The nanobody covers a patch of a DUF721 domain-containing protein from Chlamydiota where a helix lies beside a set of strands. The strands offer exposed hydrophobic side chains, with glutamates in the neighboring loops, while the helix presents a mostly polar face. All structures and binding effects here come from computation, and none has been measured.

Target: MLSDVLVKIRETQQDRPDLVLAAWPEVIGPQLSTMTQAVSFSEGVLLVKVKNSTLHSLLSQHDKGKIIAGLKARFPRLQIENILFRIG

Starting nanobody: EVQLVESGGGLVQAGGSLRLSCVASGITISNDELAWYRQPPGNERDWVATIYGGRTYYADSVKGRFTVSRDNAKNTLYLQMNSLEPEDTATYYCWDDNANIWGQGTLVTVSS

Structure prediction before any mutation:
């Protein structure tokens, strides 16, 4: 078991949606970070705006699992249920 | 065969209301991420609303006027559109993320 301090730090980070949103560019990478924007994170759901329908199809169909894994690698105790992509 | 079929579009005067339906067949939509999009004439497809579980999300331009809902018994997604404006004129599409399919669209025309 991690110490009480480490558990407390990890629990407080999962209640910080601002940190999750700020990590988006590093998780998604430099190519896509200029064409996507993490808009909100609440109740385990990350809402992401994408620039066009091509990106919407690509990210919705193939990348959610990889992106969720990348977020969990940065925030190991993150409770994330889904990423919802929207156009515009 | 998996299909989404939209209906309920038509011509309505500004200030009026319409209710759009999206009936799913070949799949059960009860826990899917479902969304409405619209494509105004000559423009790109714009996000309107999403329902996921018990949560709903709306574009700023429709917030307070449109309501997305789902009837699991009828396997149907709805969009209630109130206080319609000419800027709401578009072809409206439903989307099911889990099945990765779009409907064929239903045209809504709002006249002034």
């Amino acid at each position: 078991m991690l110490s009480d301090v480490l558990v407390k730090i990890r629990e407080t980070q999962q209640d910080r949606p601002d940190l999750v949103l700020a990590a988006w560019p590093e998780v998604i990478g430099p190519q896509l970070s200029t064409m996507t924007q993490a808009v909100s994170f609440s109740e385990g759901v990350l809402l992401v705006k994408v620039k066009n329908s091509t990106l919407h199809s690509l990210l919705s169909q193939h990348d959610k699992g990889k992106i969720i894994a990348g977020l969990k690698a940065r925030f190991p105790r993150l409770q994330i249920e889904n990423i919802l992509f929207r156009i515009g | 065969e998996v299909q989404l079929v939209e209906s309920g579009g038509g011509l309505v005067q500004a200030g009026g209301s319409l209710r759009l339906s999206c009936v799913a067949s070949g799949i059960t939509i009860s826990n899917d991420e479902l969304a409405w999009y619209r494509q105004p004439p000559g423009n790109e497809r714009d996000w309107v609303a999403t329902i996921y579980g018990g949560r709903t999300y709306y574009a700023d331009s429709v917030k307070g006027r449109f309501t997305v809902s789902r009837d699991n018994a009828k396997n149907t997604l709805y969009l209630q559109m109130n206080s319609l404006e000419p800027e709401d004129t578009a072809t409206y599409y439903c989307w099911d993320d889990n099945a990765n399919i779009w409907g064929q669209g239903t045209l809504v025309t709002v006249s002034s």

Numbering runs sequentially along each chain, without an antibody scheme. Each variant is compared with the template, meaning the best design so far.

## Variant 1: D97E/N100G

Modelled in complex with the target, D97E/N100G is seemingly a weaker binder than the starting design. In CDR3, E97 keeps the salt bridge D97 makes to target K64 and adds hydrogen bonds to S60 and Q61. G100, however, gives up nearly all of N100's packing against target Q61. Either replacement could be responsible, and neither is kept.

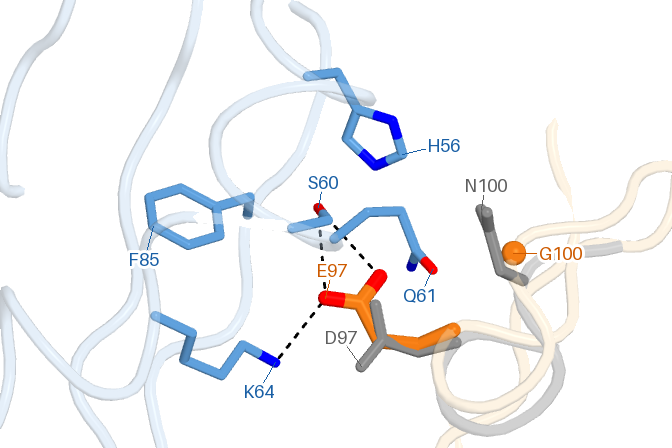
D97E/N100G near target S60, Q61 and K64, with old side chains gray, new ones orange and target residues blue. Here and below, any dashes link polar atoms that lie close in one sampled model; the discussion ignores those that don't recur across predictions.

## Variant 2: R55G

For R55G, predicted affinity falls sharply. In the template, R55 of CDR2 forms a salt bridge with target E81 and a hydrogen bond to the E43 backbone. The variant cannot be placed reliably on the target. Glycine removes the whole side chain and may also loosen the loop, so this does not single out the charge.

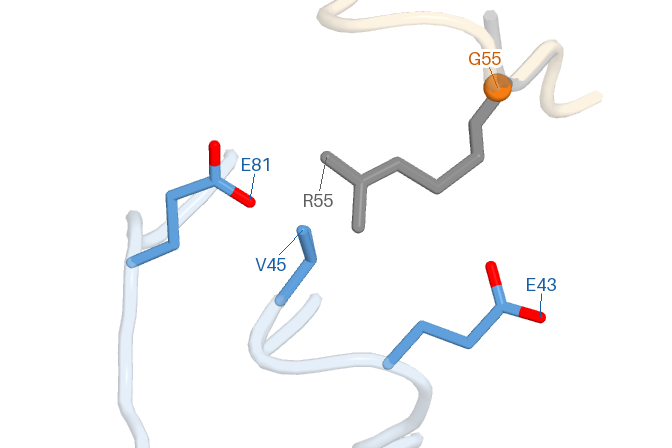
R55G near target E43, V45 and E81.

## Variant 3: Y57D

The computed outcome of Y57D is a large loss of binding. Y57 in CDR2 rests on target L84, and with aspartate there no credible complex emerges. A short, charged side chain is probably a poor cover for a leucine.

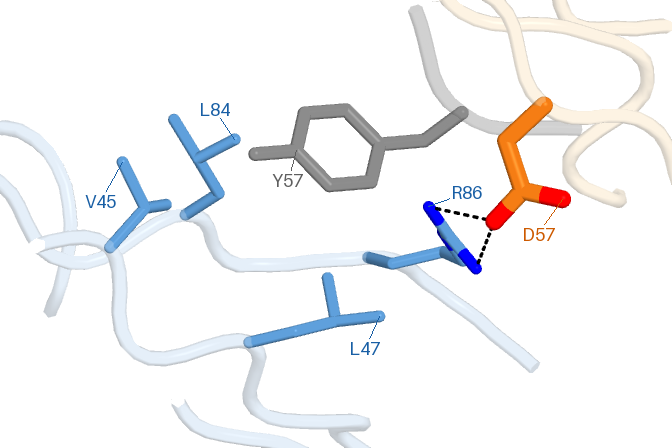
Y57D near target V45, L47 and L84.

## Variant 4: Y57F/D97Q

In simulations, Y57F/D97Q is predicted to bind more favorably than the template. F57 stays on target L84 and also touches V45, a greasy surface that suits a plain aromatic ring. Q97 trades the K64 salt bridge for hydrogen bonds with the target helix, one to the S60 backbone and one from its own backbone to Q61. Binder W95 also gains contact with S60. The credit cannot be divided, and both replacements enter the template.

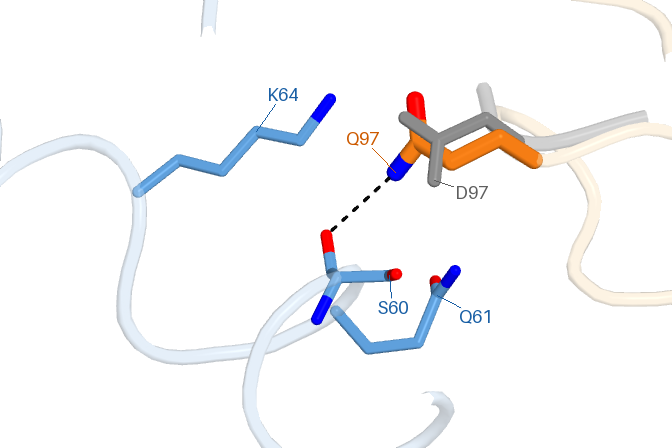
D97Q near target S60, Q61 and K64.

## Variant 5: R55M

R55M comes out of the modelling as an apparently stronger binder. Methionine gives up arginine's salt bridge to target E81 and hydrogen bond to E43, and lies against S42, E43 and V45. Elsewhere, binder Q97 gains a hydrogen bond to K64, while F57 loses touch with V45. Taken with R55G, this suggests that position 55 needs a long side chain for packing more than a charge. M55 is carried forward.

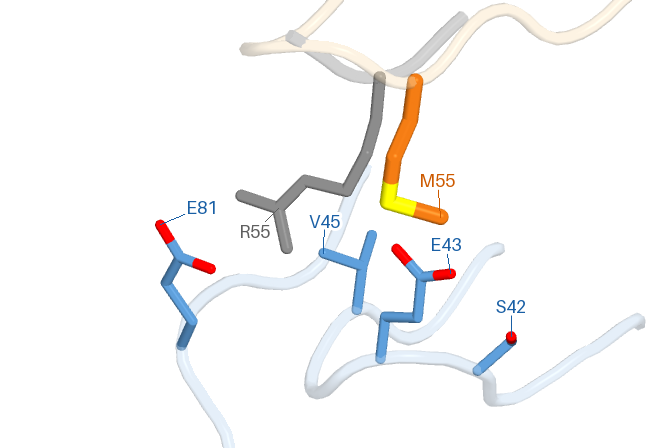
R55M near target S42, E43, V45 and E81.

## Variant 6: E33M/F57D

With E33M/F57D, expected affinity drops steeply. The template's E33, in CDR1, pairs with target K64 and shares L84 with F57. The variant has no dependable binding position. Aspartate at 57 has already fared badly alone, so little can be concluded about M33.

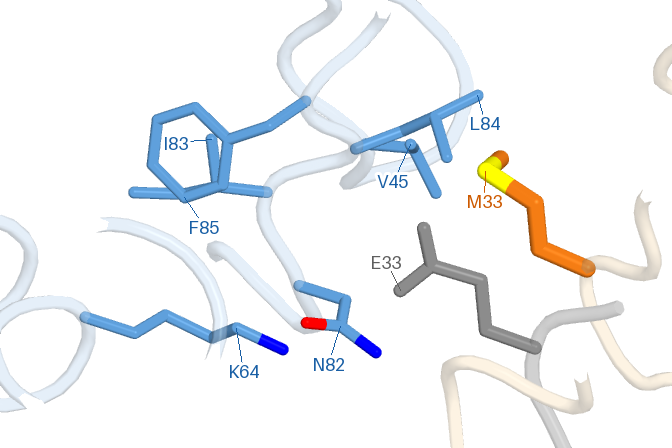
E33M near target K64, N82 and L84.

## Variant 7: E33K/Y52Q

The predicted result of E33K/Y52Q is a major loss of binding. In the template, Y52 of CDR2 lies across target V45, E81, N82 and L84 and hydrogen-bonds to E81. Glutamine lacks that broad ring, and lysine at 33 would put a positive charge near target K64. Either could explain why the complex cannot be modelled with confidence.

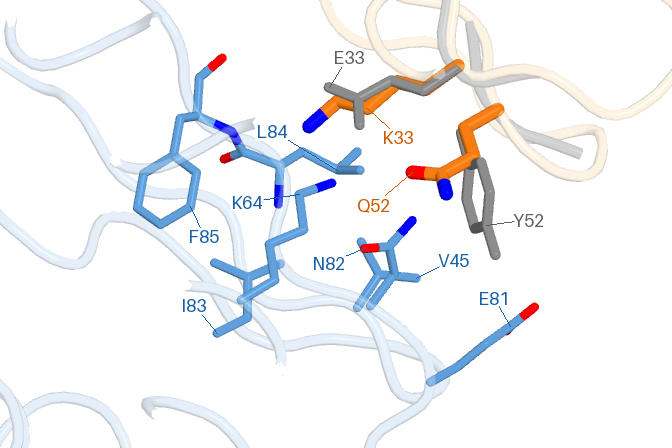
E33K/Y52Q laid onto the template's pose, near target K64, E81, N82 and L84.

## Variant 8: Y52F

Simulated with the target, Y52F is expected to bind far less favorably than the template. Without the hydroxyl, the hydrogen bond to target E81 disappears, and the ring retains only N82 among its former neighbors. Binder Q97 also loses its bond to K64. New contacts from binder T50 to L84, F57 to V45 and E33 to N82 evidently do not compensate. The hydroxyl may anchor the ring in place.

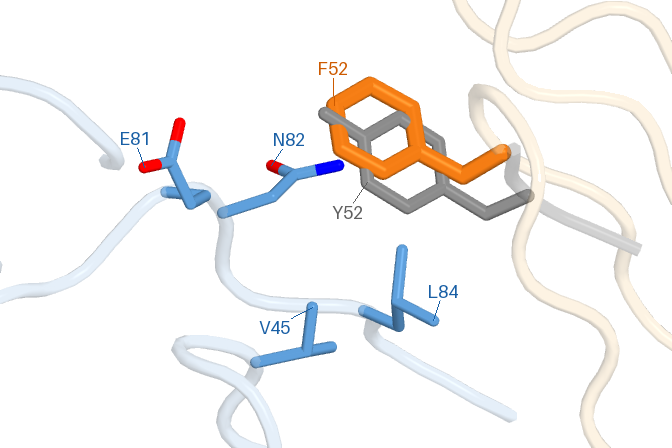
Y52F near target V45, E81, N82 and L84.

## Variant 9: Y52F/F57Y

In the modelled complex, Y52F/F57Y looks like a much weaker binder. Y57 sits on target L84 as F57 does, and this time F52 keeps its packing on V45, N82 and L84. The hydrogen bond to E81 is still missing, as is binder Q97's bond to K64. Ring packing alone seems insufficient at 52, and a hydroxyl at 57 is no substitute.

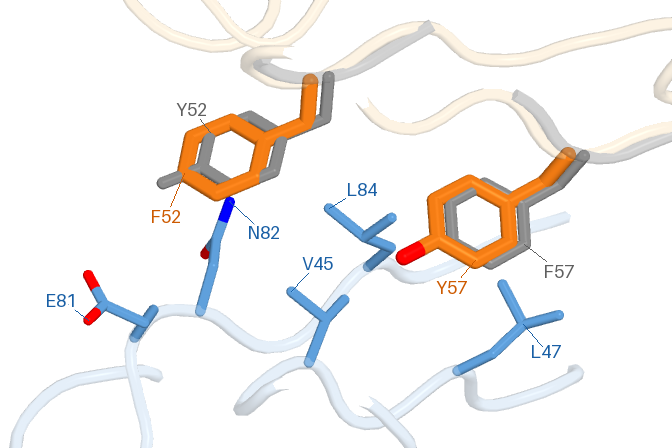
Y52F/F57Y near target V45, E81, N82 and L84.

## Variant 10: E33Y

For E33Y, computed affinity falls a long way. Glutamate here both pairs with target K64 and touches L84, and the tyrosine variant yields no trustworthy pose. With position 33 changed alone, the likely causes are the lost salt bridge, the extra bulk, or both.

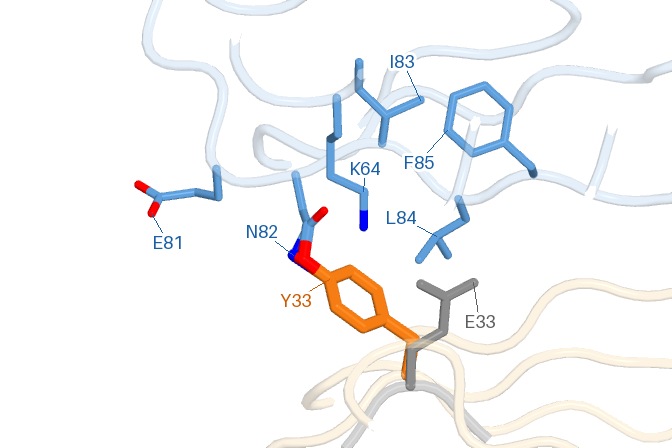
E33Y near target K64, N82 and L84.

## Variant 11: Y52K

The modelled outcome of Y52K is a severe loss of binding. Lysine could in principle pair with target E81, tyrosine's hydrogen-bond partner, but no convincing complex forms. A flexible, charged chain presumably cannot replace a flat ring over V45 and L84.

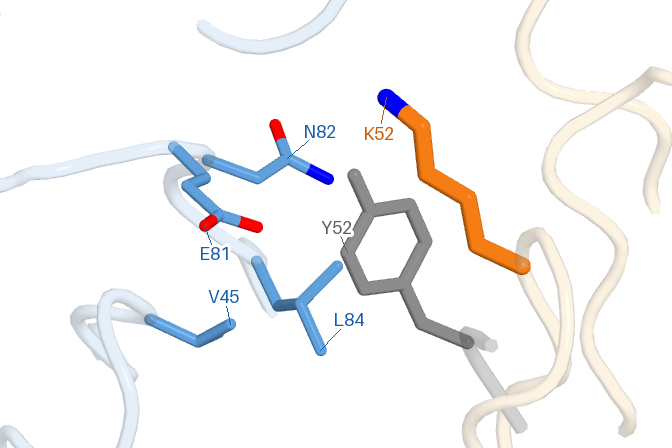
Y52K near target V45, E81, N82 and L84.

## Variant 12: F57V

In simulations, F57V is predicted to bind much less favorably than the template. Valine still touches target L84, but the nanobody shifts. Binder E33 loses both K64 and L84, and framework Y37 loses a hydrogen bond to H56, although W47, W95 and Q97 find new target contacts. Hydrophobicity alone appears inadequate at 57, where the larger ring may help set the binding orientation.

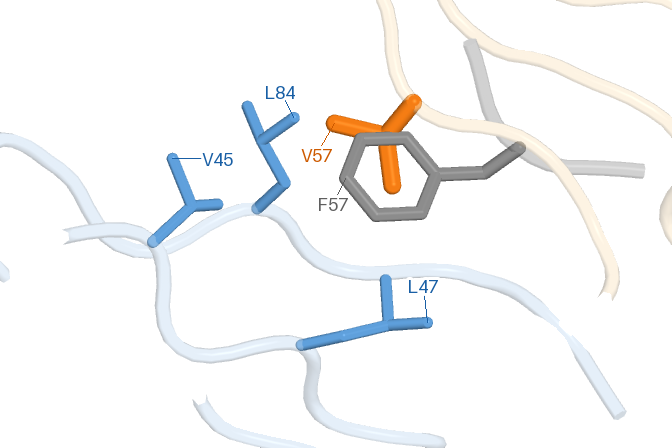
F57V near target V45, L47 and L84.

## Variant 13: Y52N/N100L

Y52N/N100L is, by prediction, a far weaker binder. Asparagine is too short to reproduce Y52's spread across the target strands, and leucine replaces the polar N100 beside target Q61. The variant's placement is unreliable. Earlier results make position 52 the main suspect, leaving the effect of L100 unknown.

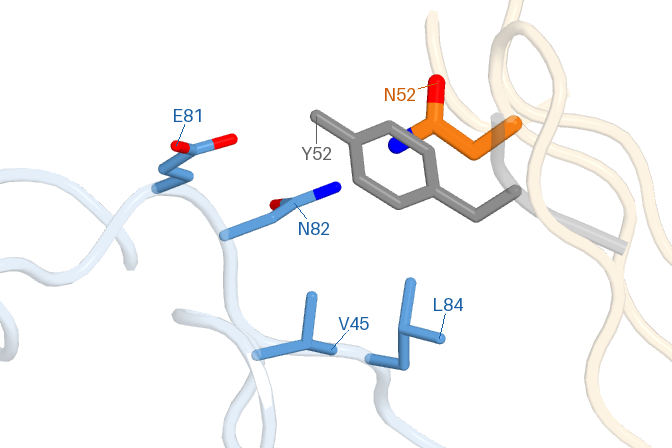
Y52N near target V45, E81, N82 and L84.

## Variant 14: T50V/Y52S

With T50V/Y52S, predicted affinity declines heavily. T50 in CDR2 only grazes target L84, whereas Y52 is closely engaged, and serine's hydroxyl is unlikely to reach E81 as tyrosine's does. No clear binding arrangement emerges, and V50 cannot be judged separately.

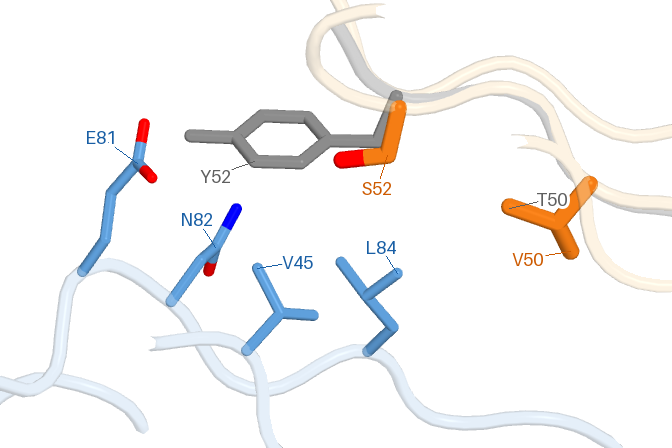
T50V/Y52S laid onto the template's pose, near target V45, E81, N82 and L84.

## Variant 15: E33Y/W95F

The expected outcome of E33Y/W95F is a large loss of binding. W95 in CDR3 leans on H56 and S60 of the target helix, and phenylalanine offers less surface. The model cannot settle on a complex, but that is also true of E33Y alone, so F95 may not be at fault.

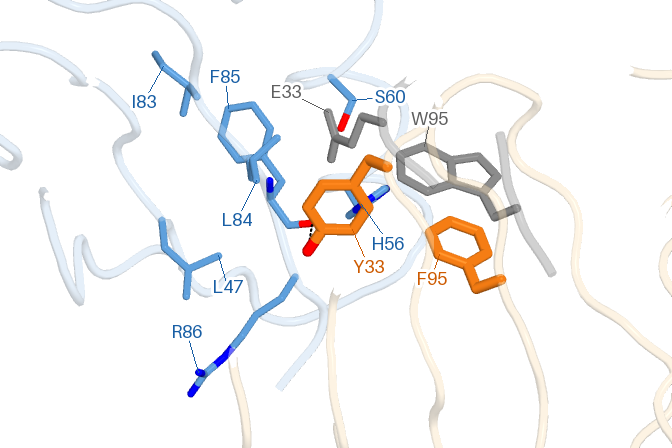
E33Y/W95F near target H56, S60 and L84.

## Variant 16: Q97E

In the simulated complex, Q97E is computed to bind far less favorably than the template. Glutamate turns the hydrogen bond with target K64 into a salt bridge and keeps the backbone bond to Q61, but it loses the bond to the S60 backbone. Binder Y37 and W95 also lose contacts with H56 and S60 respectively, while Y52 gains a bond to N82. Glutamine's amide can donate a hydrogen bond to a backbone carbonyl and a carboxylate cannot, which plausibly outweighs the charge pairing.

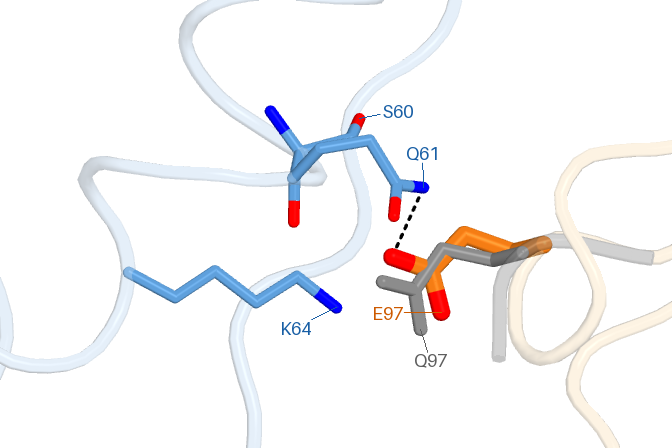
Q97E near target S60, Q61 and K64.

## Variant 17: Y52R/F57Y

Modelled with the target, Y52R/F57Y is seemingly a much weaker binder. Both template rings touch target L84, and although arginine might pair with E81, the variant has no well-defined pose. Tyrosine at 57 is tolerated in the starting design, so losing Y52 is the likelier cause.

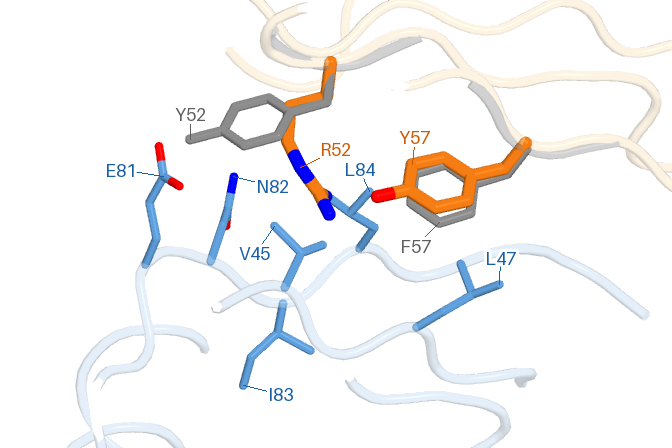
Y52R/F57Y laid onto the template's pose, near target V45, E81, N82 and L84.

## The resulting design

The best design overall is variant 5, carrying R55M/Y57F/D97Q. It is predicted to bind better than the starting nanobody, with moderate confidence in the modelled interface.

Final nanobody: EVQLVESGGGLVQAGGSLRLSCVASGITISNDELAWYRQPPGNERDWVATIYGGMTFYADSVKGRFTVSRDNAKNTLYLQMNSLEPEDTATYYCWDQNANIWGQGTLVTVSS

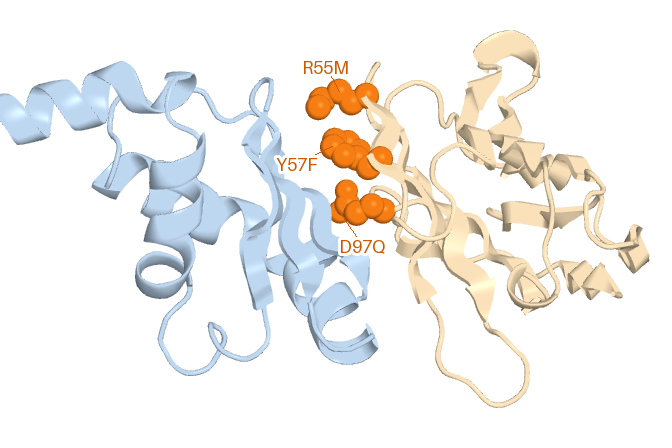
The final complex, with the target pale blue, the binder pale orange and side chains that differ from the start as orange spheres.

## What this target wants

On the target strands, the predictions favor broad packing from CDR2. Binder position 52 wants tyrosine, with its ring over V45, N82 and L84 and its hydroxyl at E81. Position 57 wants an aromatic ring on L84, and position 55 does best with a long, uncharged methionine against S42, E43 and V45.

Toward the helix, the predictions favor glutamate at binder position 33 to pair with target K64, and a neutral glutamine at 97 to hydrogen-bond with K64 and the S60 backbone. Binder W95 and N100 also rest on the helix, while framework Y37 and W47 engage target I87, with W47 covering R86 as well. None of these four is tested alone.

The replacements to avoid, according to the models, are any of those tried at 52, even phenylalanine, along with glycine at 55, aspartate or valine at 57, tyrosine at 33 and glutamate at 97. A salt bridge is no guarantee of improvement here, since the best design gives up two of the starting ones and has packing and neutral hydrogen bonds in their place.